The target was a DUF3263 domain-containing protein from Kocuria, or possibly one domain of it: MPEEAVPGQDVPGQDVPGQDVPGEEPPAGGLDETDRRILAIENMQWKYQGAKEMEIRRRLGLSPTRYYQRLNVLIDTRAALEHDPMLVDRLRRQRGDLT

The starting binder was a nanobody, numbered here sequentially along its chain: QVQLVESGGGLVQAGGSLRLSCAVSGRIFSNDFLGWFRQAPGKEREFVATIVWNVDFDLYADSVKGRFTISRDTAKNMVFLQMNSLKIEDTALYYCAVARPPHGINPGDPSDYDYWGQGTQVTVSS

Structure prediction before any mutation:
């Protein structure tokens, strides 16, 4: 598999409406597909952290550092909370936000 | 509550293909895992594949990787299993099932799945 794949989302950050492609399905409360995949990965039990990190790299193209940085931002969003409230609550507690 | 009805099983020669369908009724959440399991006579139920309902994320048993494809159509409340390059050892009763977090899911563990269909028989002949 070539390693040169470039995401097609490098469009400049103008404040124009970003709905140029007719949606095959509506946005899930503002979560993109990568964020939904992150939450799915977090809903799984992983026997080994190395296996989790391998699947993260293979499926998402993210290093573990970038994955957890993105996860940390994601679980603070209302969209993630609406998508999976029990998971988000658990992840926030593990981070130390809720006691 | 969720109800699942499998269909599309049958008799097929080795090397052939078959497509299973699972009609889902009732409430399905975006983060639910919908899986296919199979059980051959005298054996325990084994994991085949799973997909998250409203996420493009799937997993496969090693024995079926590259040959089977799980998919779903959320508008029609359907889950599918496309089975290619079938082998005699794929002969089994195939079940559709749903696992619902609140806790971490082991997608390969039947005890983590709360709802099950009745199964559809797949028989692969030489």
């Amino acid at each position: 598999m070539p390693e040169e794949a470039v995401p097609g989302q490098d469009v400049p950050g103008q404040d124009v409406p970003g709905q140029d492609v007719p949606g095959e399905e509506p946005p899930a409360g503002g979560l993109d597909e990568t964020d939904r995949r992150i939450l799915a990965i977090e809903n799984m039990q992983w026997k080994y952290q190395g296996a989790k990190e391998m699947e993260i790299r293979r499926r998402l193209g993210l290093s573990p550092t970038r994955y957890y940085q993105r996860l940390n931002v994601l679980i603070d969003t209302r969209a993630a909370l609406e998508h999976d409230p029990m998971l988000v609550d658990r992840l926030r507690r593990q981070r130390g936000d809720l006691t | 509550q969720v109800q699942l009805v499998e269909s599309g099983g049958g008799l097929v020669q080795a090397g052939g293909s078959l497509r299973l369908s699972c009609a889902v009724s009732g409430r399905i959440f975006s983060n639910d895992f919908l899986g296919w399991f199979r059980q051959a006579p005298g054996k325990e139920r084994e994991f085949v594949a799973t997909i998250v309902w409203n996420v493009d994320f799937d997993l496969y048993a090693d024995s079926v990787k590259g040959r089977f494809t799980i998919s779903r159509d959320t508008a029609k409340n359907m889950v599918f299993l496309q089975m290619n390059s079938l082998k005699i050892e794929d002969t089994a009763l195939y079940y559709c099932a749903v696992a619902r977090p609140p806790h971490g899911i082991n997608p390969g563990d039947p005890s983590d799945y709360d709802y099950w269909g009745q199964g559809t028989q797949v028989t692969v002949s030489s």

The site was a largely helical surface running from target E33 to the loop at M44 and Q45, flanked by R59 and by D84 and M86. The binder's CDR2 lay against target E33, R36, R37, A40, I41, M44 and R59. CDR1 reached D84 and M44, while CDR3 followed N43 to Q45 and extended to M86. All structures and binding effects described here were computed, not measured.

The first design carried N31→S in CDR1, where the asparagine had rested against target D84 and hydrogen-bonded to it. The resulting binder was predicted to be tighter than the starting one. The pose shifted and serine kept the hydrogen bond, suggesting that a smaller donor fitted more comfortably beside the carboxylate. This design became the parent, the basis for further mutations.

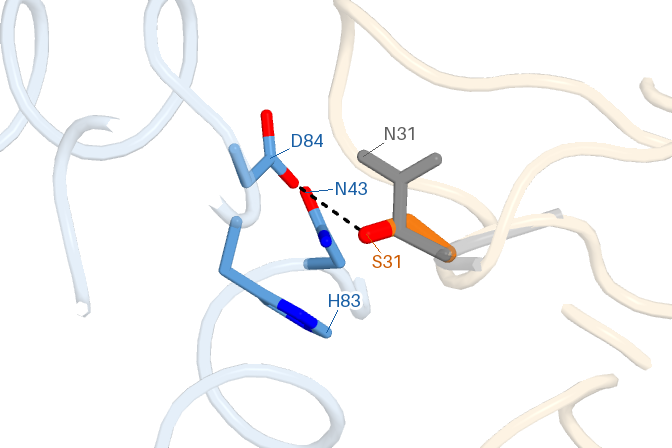
N31→S near target N43, H83 and D84, with the old side chain gray, the new one orange and target residues blue. The close-ups each come from a single predicted structure, whose polar contacts are dashed; the text follows the consensus of the predictions, so the two can differ.

F57→T replaced a CDR2 ring that lay against target A40, I41, M44 and R59. Predicted affinity fell steeply relative to the parent. No reliable pose emerged, but threonine was presumably too small and polar to cover this mostly hydrophobic patch.

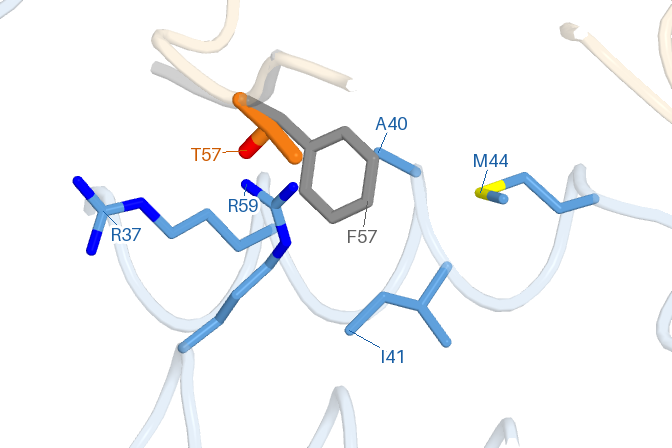
F57→T overlaid on the parent's pose, with target A40, I41, M44 and R59.

Next door, D56→S removed a negative charge close to target E33 from a residue whose backbone bonded to E33 and R37. Modelled binding was essentially unaffected. In a shifted pose, serine kept the backbone bonds and added a hydrogen bond to E33. Relieving the like-charge pairing brought no net benefit, and D56 stayed.

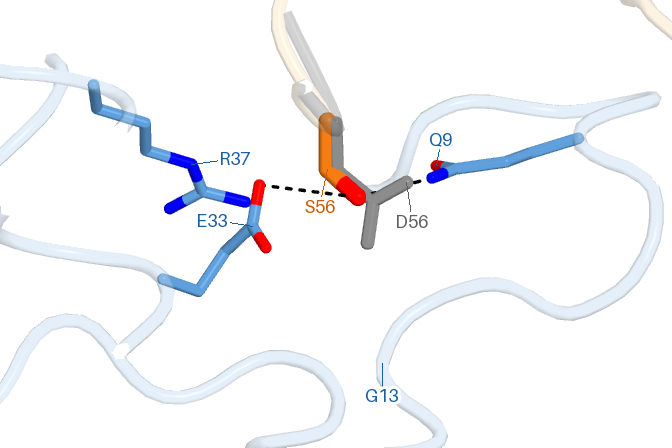
D56→S near target E33 and R37, with the parent overlaid on the new pose.

S31→R exchanged the serine bonded to target D84 for a long, positive side chain. This binder was predicted to be far looser than the parent, and it could not be placed with confidence. A salt bridge might have seemed possible, but arginine probably needed more room than the spot offered.

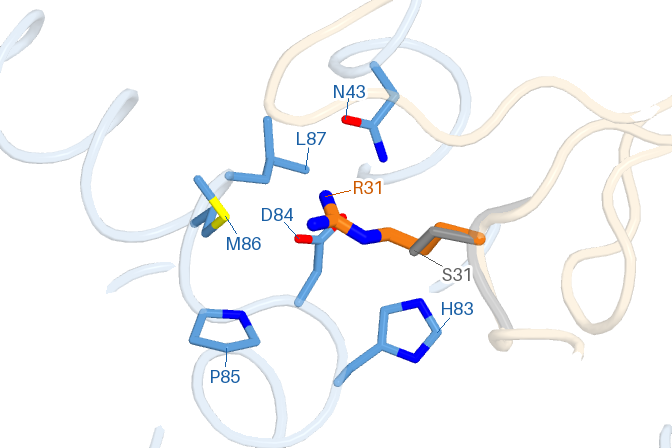
S31→R overlaid on the parent's pose, with target N43, H83 and D84.

With F33→L, CDR1 gave up a ring that sat against target M44. Computed affinity fell. The pose moved and leucine only grazed the methionine, consistent with a broad aromatic face suiting that sulfur-bearing side chain better.

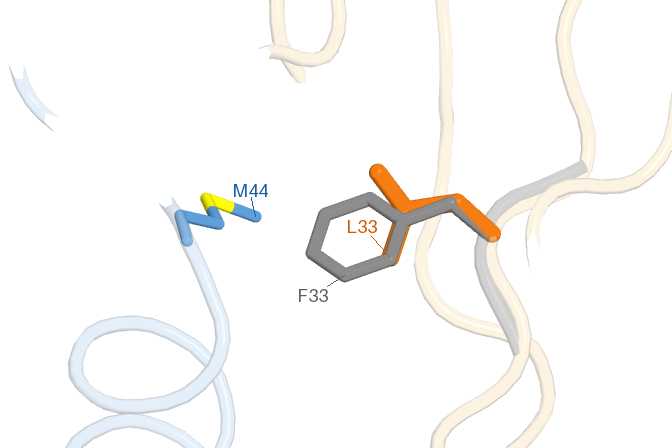
F33→L beside target M44, with the parent overlaid on the new pose.

F57→Q put a flexible amide in place of the ring covering target A40, I41, M44 and R59. The prediction was much poorer binding, with no dependable pose. Glutamine reaches further than threonine, so length apparently could not substitute for a flat, nonpolar surface.

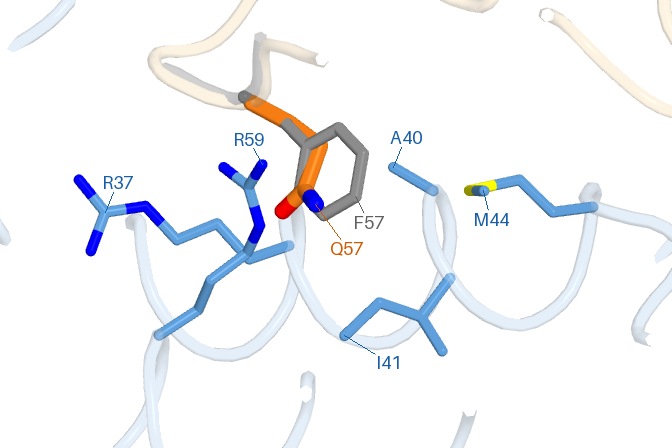
F57→Q overlaid on the parent's pose, with target A40, I41, M44 and R59.

In CDR3, P102→Y replaced a proline that only brushed target M86. The model made this a tighter binder than the parent. Tyrosine settled against M86, the pose adjusted, and the backbone of binder G104 gained a hydrogen bond to target Q45. Either the extra reach or release from proline's backbone constraint could have helped. Y102 joined S31 in the parent.

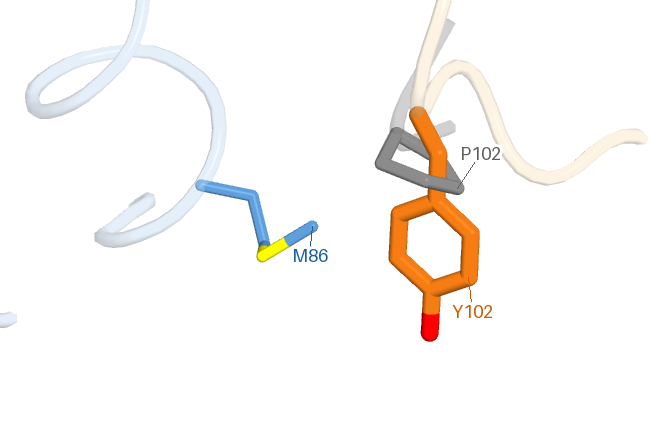
P102→Y beside target M86.

N106→V altered a CDR3 residue in only glancing contact with target Q45. Predicted affinity stayed level. Valine was just as peripheral, which probably explained why polarity mattered little here, and the mutation was not kept.

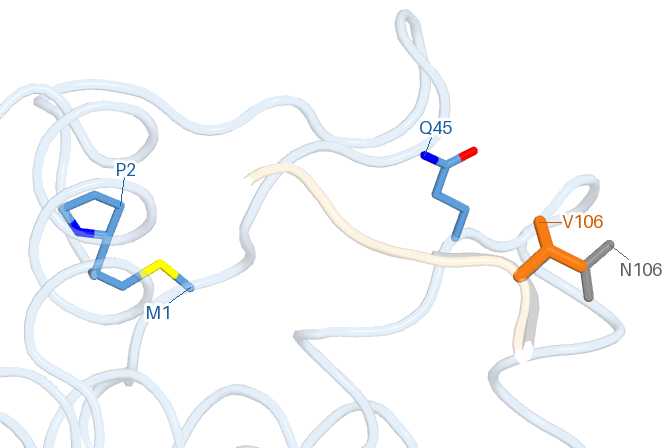
N106→V near target Q45.

G104→L added a side chain to the glycine whose backbone bonded to target Q45. The computed result was no real change in binding. In a shifted pose, leucine lay along target N43, M44 and Q45, and binder F33 reached N43, but the backbone bond was gone. Gain and loss may have cancelled, and the parent kept its glycine.

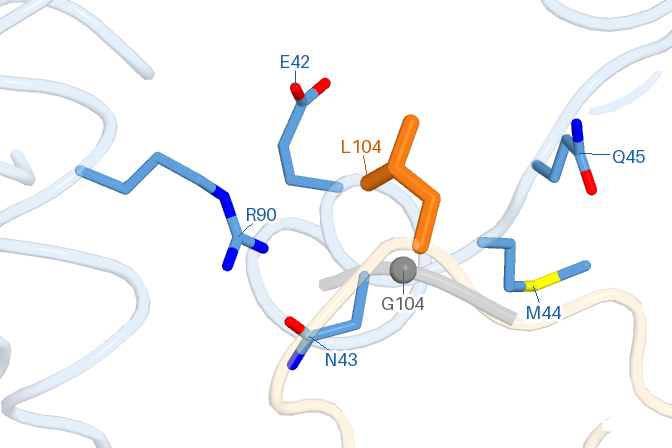
G104→L with target N43, M44 and Q45.

S31→Q offered target D84 a longer, neutral donor in place of the serine hydroxyl. The binder was expected to be much looser than the parent and had no trustworthy pose. As with arginine, the ability to donate a hydrogen bond seemed not to make up for added length.

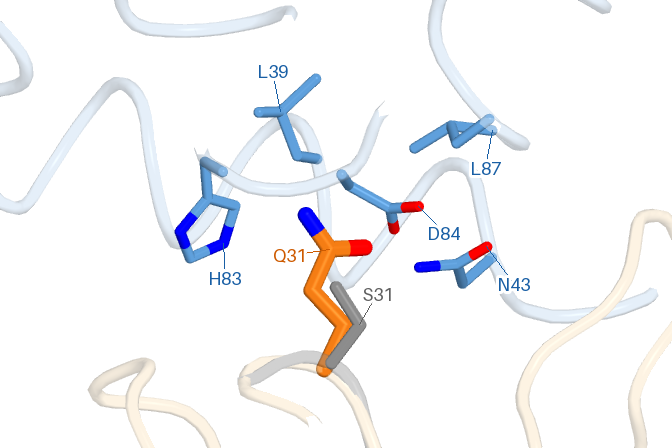
S31→Q overlaid on the parent's pose, with target N43, H83 and D84.

S31→I swapped the same hydroxyl for a branched hydrocarbon. Modelled affinity dropped, though less severely. Isoleucine leaned on target H83 and D84 in an altered pose but lost the hydrogen bond, probably leaving the carboxylate with an unsuitable nonpolar neighbour.

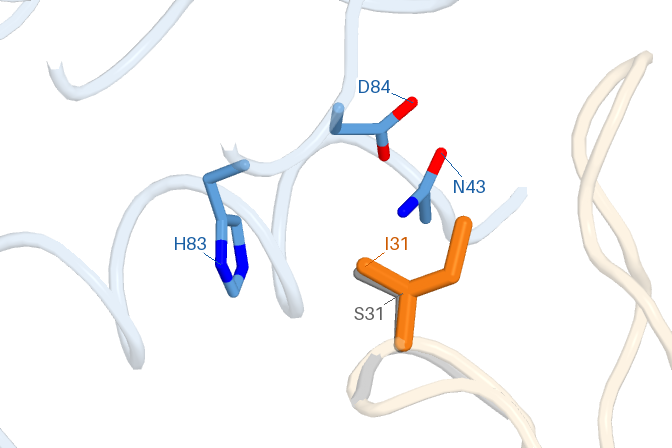
S31→I near target H83 and D84, with the parent overlaid on the new pose.

I105→V trimmed a CDR3 residue that paired backbone to backbone with target N43 and Q45. Predicted binding was about the same. The pairing survived a shift in pose, as one would expect of main-chain bonds. Binder F33 also picked up target N43, and the Y102 backbone bonded to target R90, without evident benefit. I105 was retained.

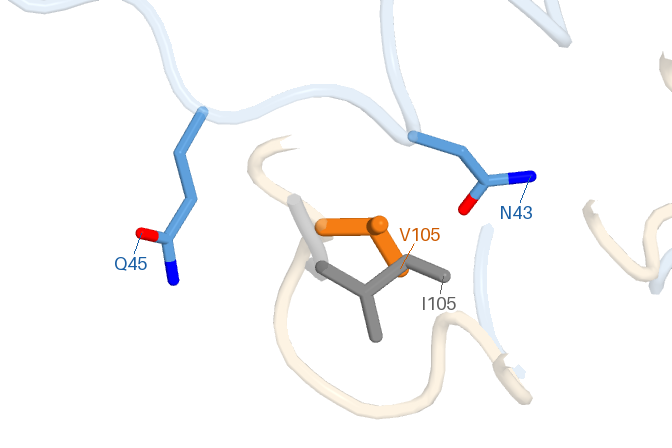
I105→V with target N43 and Q45.

S31→N restored the original asparagine opposite target D84, now in a parent carrying Y102. This binder was predicted to be far looser. The pose changed, and N31 left D84 to make only faint contact with target N72 and V73. Asparagine had bonded to D84 in the starting design, so size alone could not explain this; its fit may have depended on the rest of the interface.

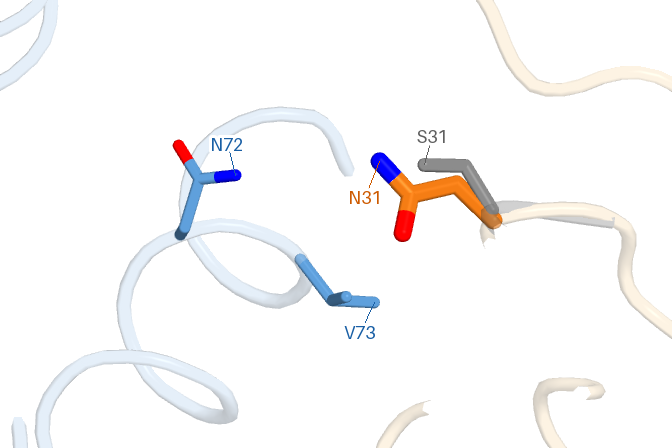
S31→N near target N72 and V73, with the parent overlaid on the new pose.

N54→Y enlarged a CDR2 residue that just skimmed target R36 and H83. Computed affinity declined. Y54 made a backbone hydrogen bond to R36, but the pose shifted and binder D56 lost both its side-on contact and its like-charge proximity to target E33. The bulky ring may have disturbed the seating of the loop.

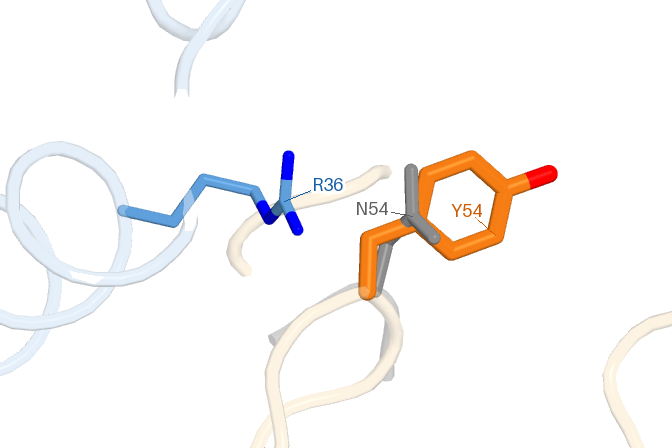
N54→Y beside target R36.

F57→L kept a hydrophobic side chain over target A40, I41, M44 and R59 but removed the ring. The prediction was poorer binding, although milder than with threonine or glutamine. Leucine lost M44 and made only light contact with R37, A40, I41 and R59, while binder V52 and V55 moved onto A40. Hydrophobicity seemed to do part of the job, with the ring needed to span the patch.

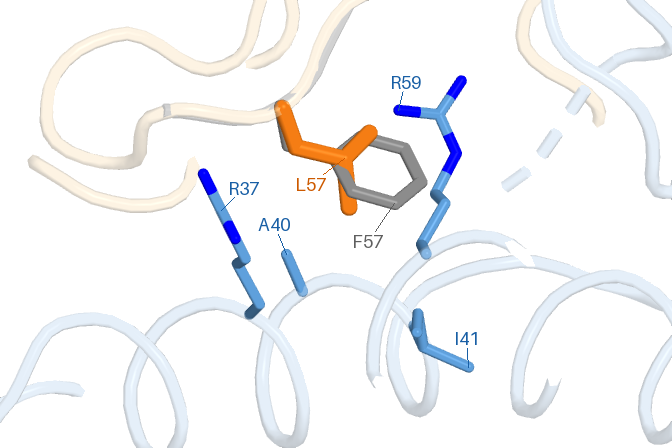
F57→L near target R37, A40, I41 and R59, with the parent overlaid on the new pose.

G104→K placed a long, charged side chain on the glycine that bonded through its backbone to target Q45. The resulting binder was predicted to be tighter than the parent. As with leucine, the pose shifted, the side chain lay along target N43, M44 and Q45 in place of the backbone bond, and binder F33 reached N43. The contacts therefore did not explain the difference, though a flexible chain with a charged tip may have suited this partly polar edge better. K104 was carried forward.

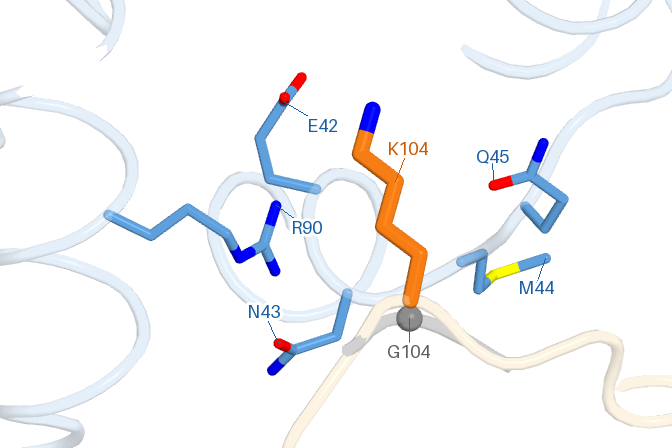
G104→K with target E42, N43, M44 and Q45.

F33→I removed the ring that now contacted both target N43 and M44. Predicted affinity fell. Isoleucine held M44 but lost N43, and the design lagged even though binder F57 gained contact with target W46 and binder D58 formed a salt bridge with target R59. Together with the leucine result, this pointed to a preference for the aromatic ring.

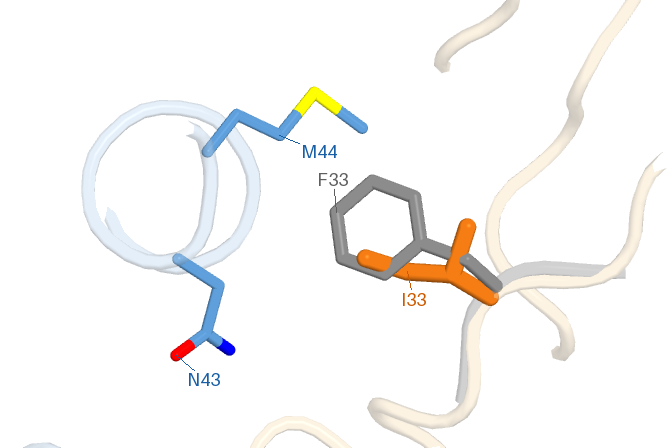
F33→I with target N43 and M44.

S31→R was then tried in the parent carrying Y102 and K104, where serine still bonded to target D84. Modelled binding was far poorer, again without a credible pose. The CDR3 mutations had apparently done nothing to make room for arginine.

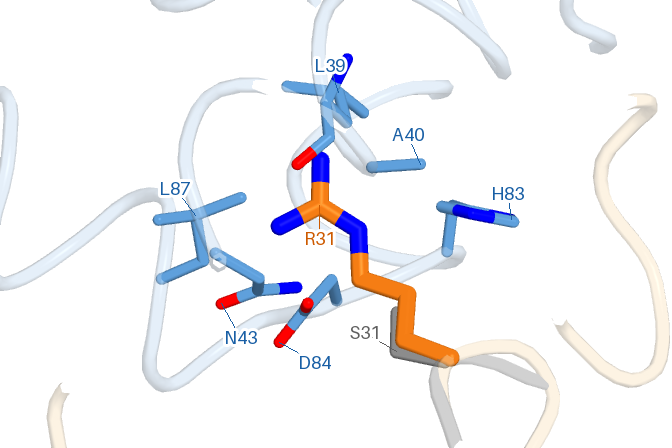
S31→R overlaid on the parent's pose, with target N43, H83, D84 and L87.

Y102→R exchanged the ring against target M86 for a long, charged side chain. This binder was predicted to be about as tight as the parent. Arginine also lay against M86, suggesting that reach mattered more than aromaticity here. The parent kept Y102.

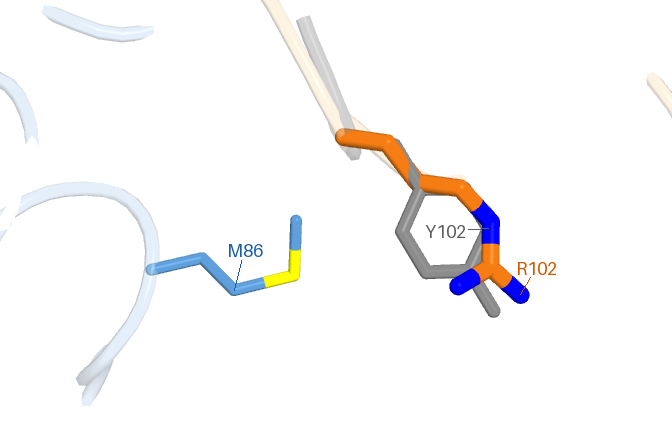
Y102→R beside target M86.

The best design was N31→S + P102→Y + G104→K, with a confidently modelled interface and predicted binding far better than at the start: QVQLVESGGGLVQAGGSLRLSCAVSGRIFSSDFLGWFRQAPGKEREFVATIVWNVDFDLYADSVKGRFTISRDTAKNMVFLQMNSLKIEDTALYYCAVARPYHKINPGDPSDYDYWGQGTQVTVSS

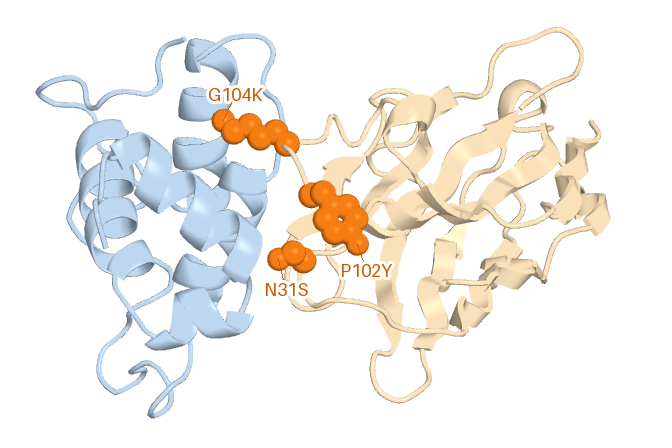
The final complex, with the target pale blue, the binder pale orange and the side chains that differ from the start as orange spheres.

Overall, the predictions favored a binder that gathered around target M44 and its neighbours. They preferred phenylalanine at binder 57, spanning target R37, A40, I41, M44 and R59, and at binder 33, against N43 and M44. Aliphatic replacements were unfavorable at both, and polar ones at 57 much more so. Opposite target D84, they favored a small hydrogen-bond donor, serine, at binder 31, over every larger residue tried, including the oppositely charged arginine.

In CDR3, the predictions favored a side chain at 102 long enough to lie on target M86, either tyrosine or arginine, and lysine at 104 along N43 to Q45. Binder 105 and 56 held the target largely through their backbones and, like the peripheral 106, accepted the substitution tried at each without gain. The things to avoid, on these predictions, were losing either phenylalanine, enlarging residue 31 and putting a bulky ring at 54.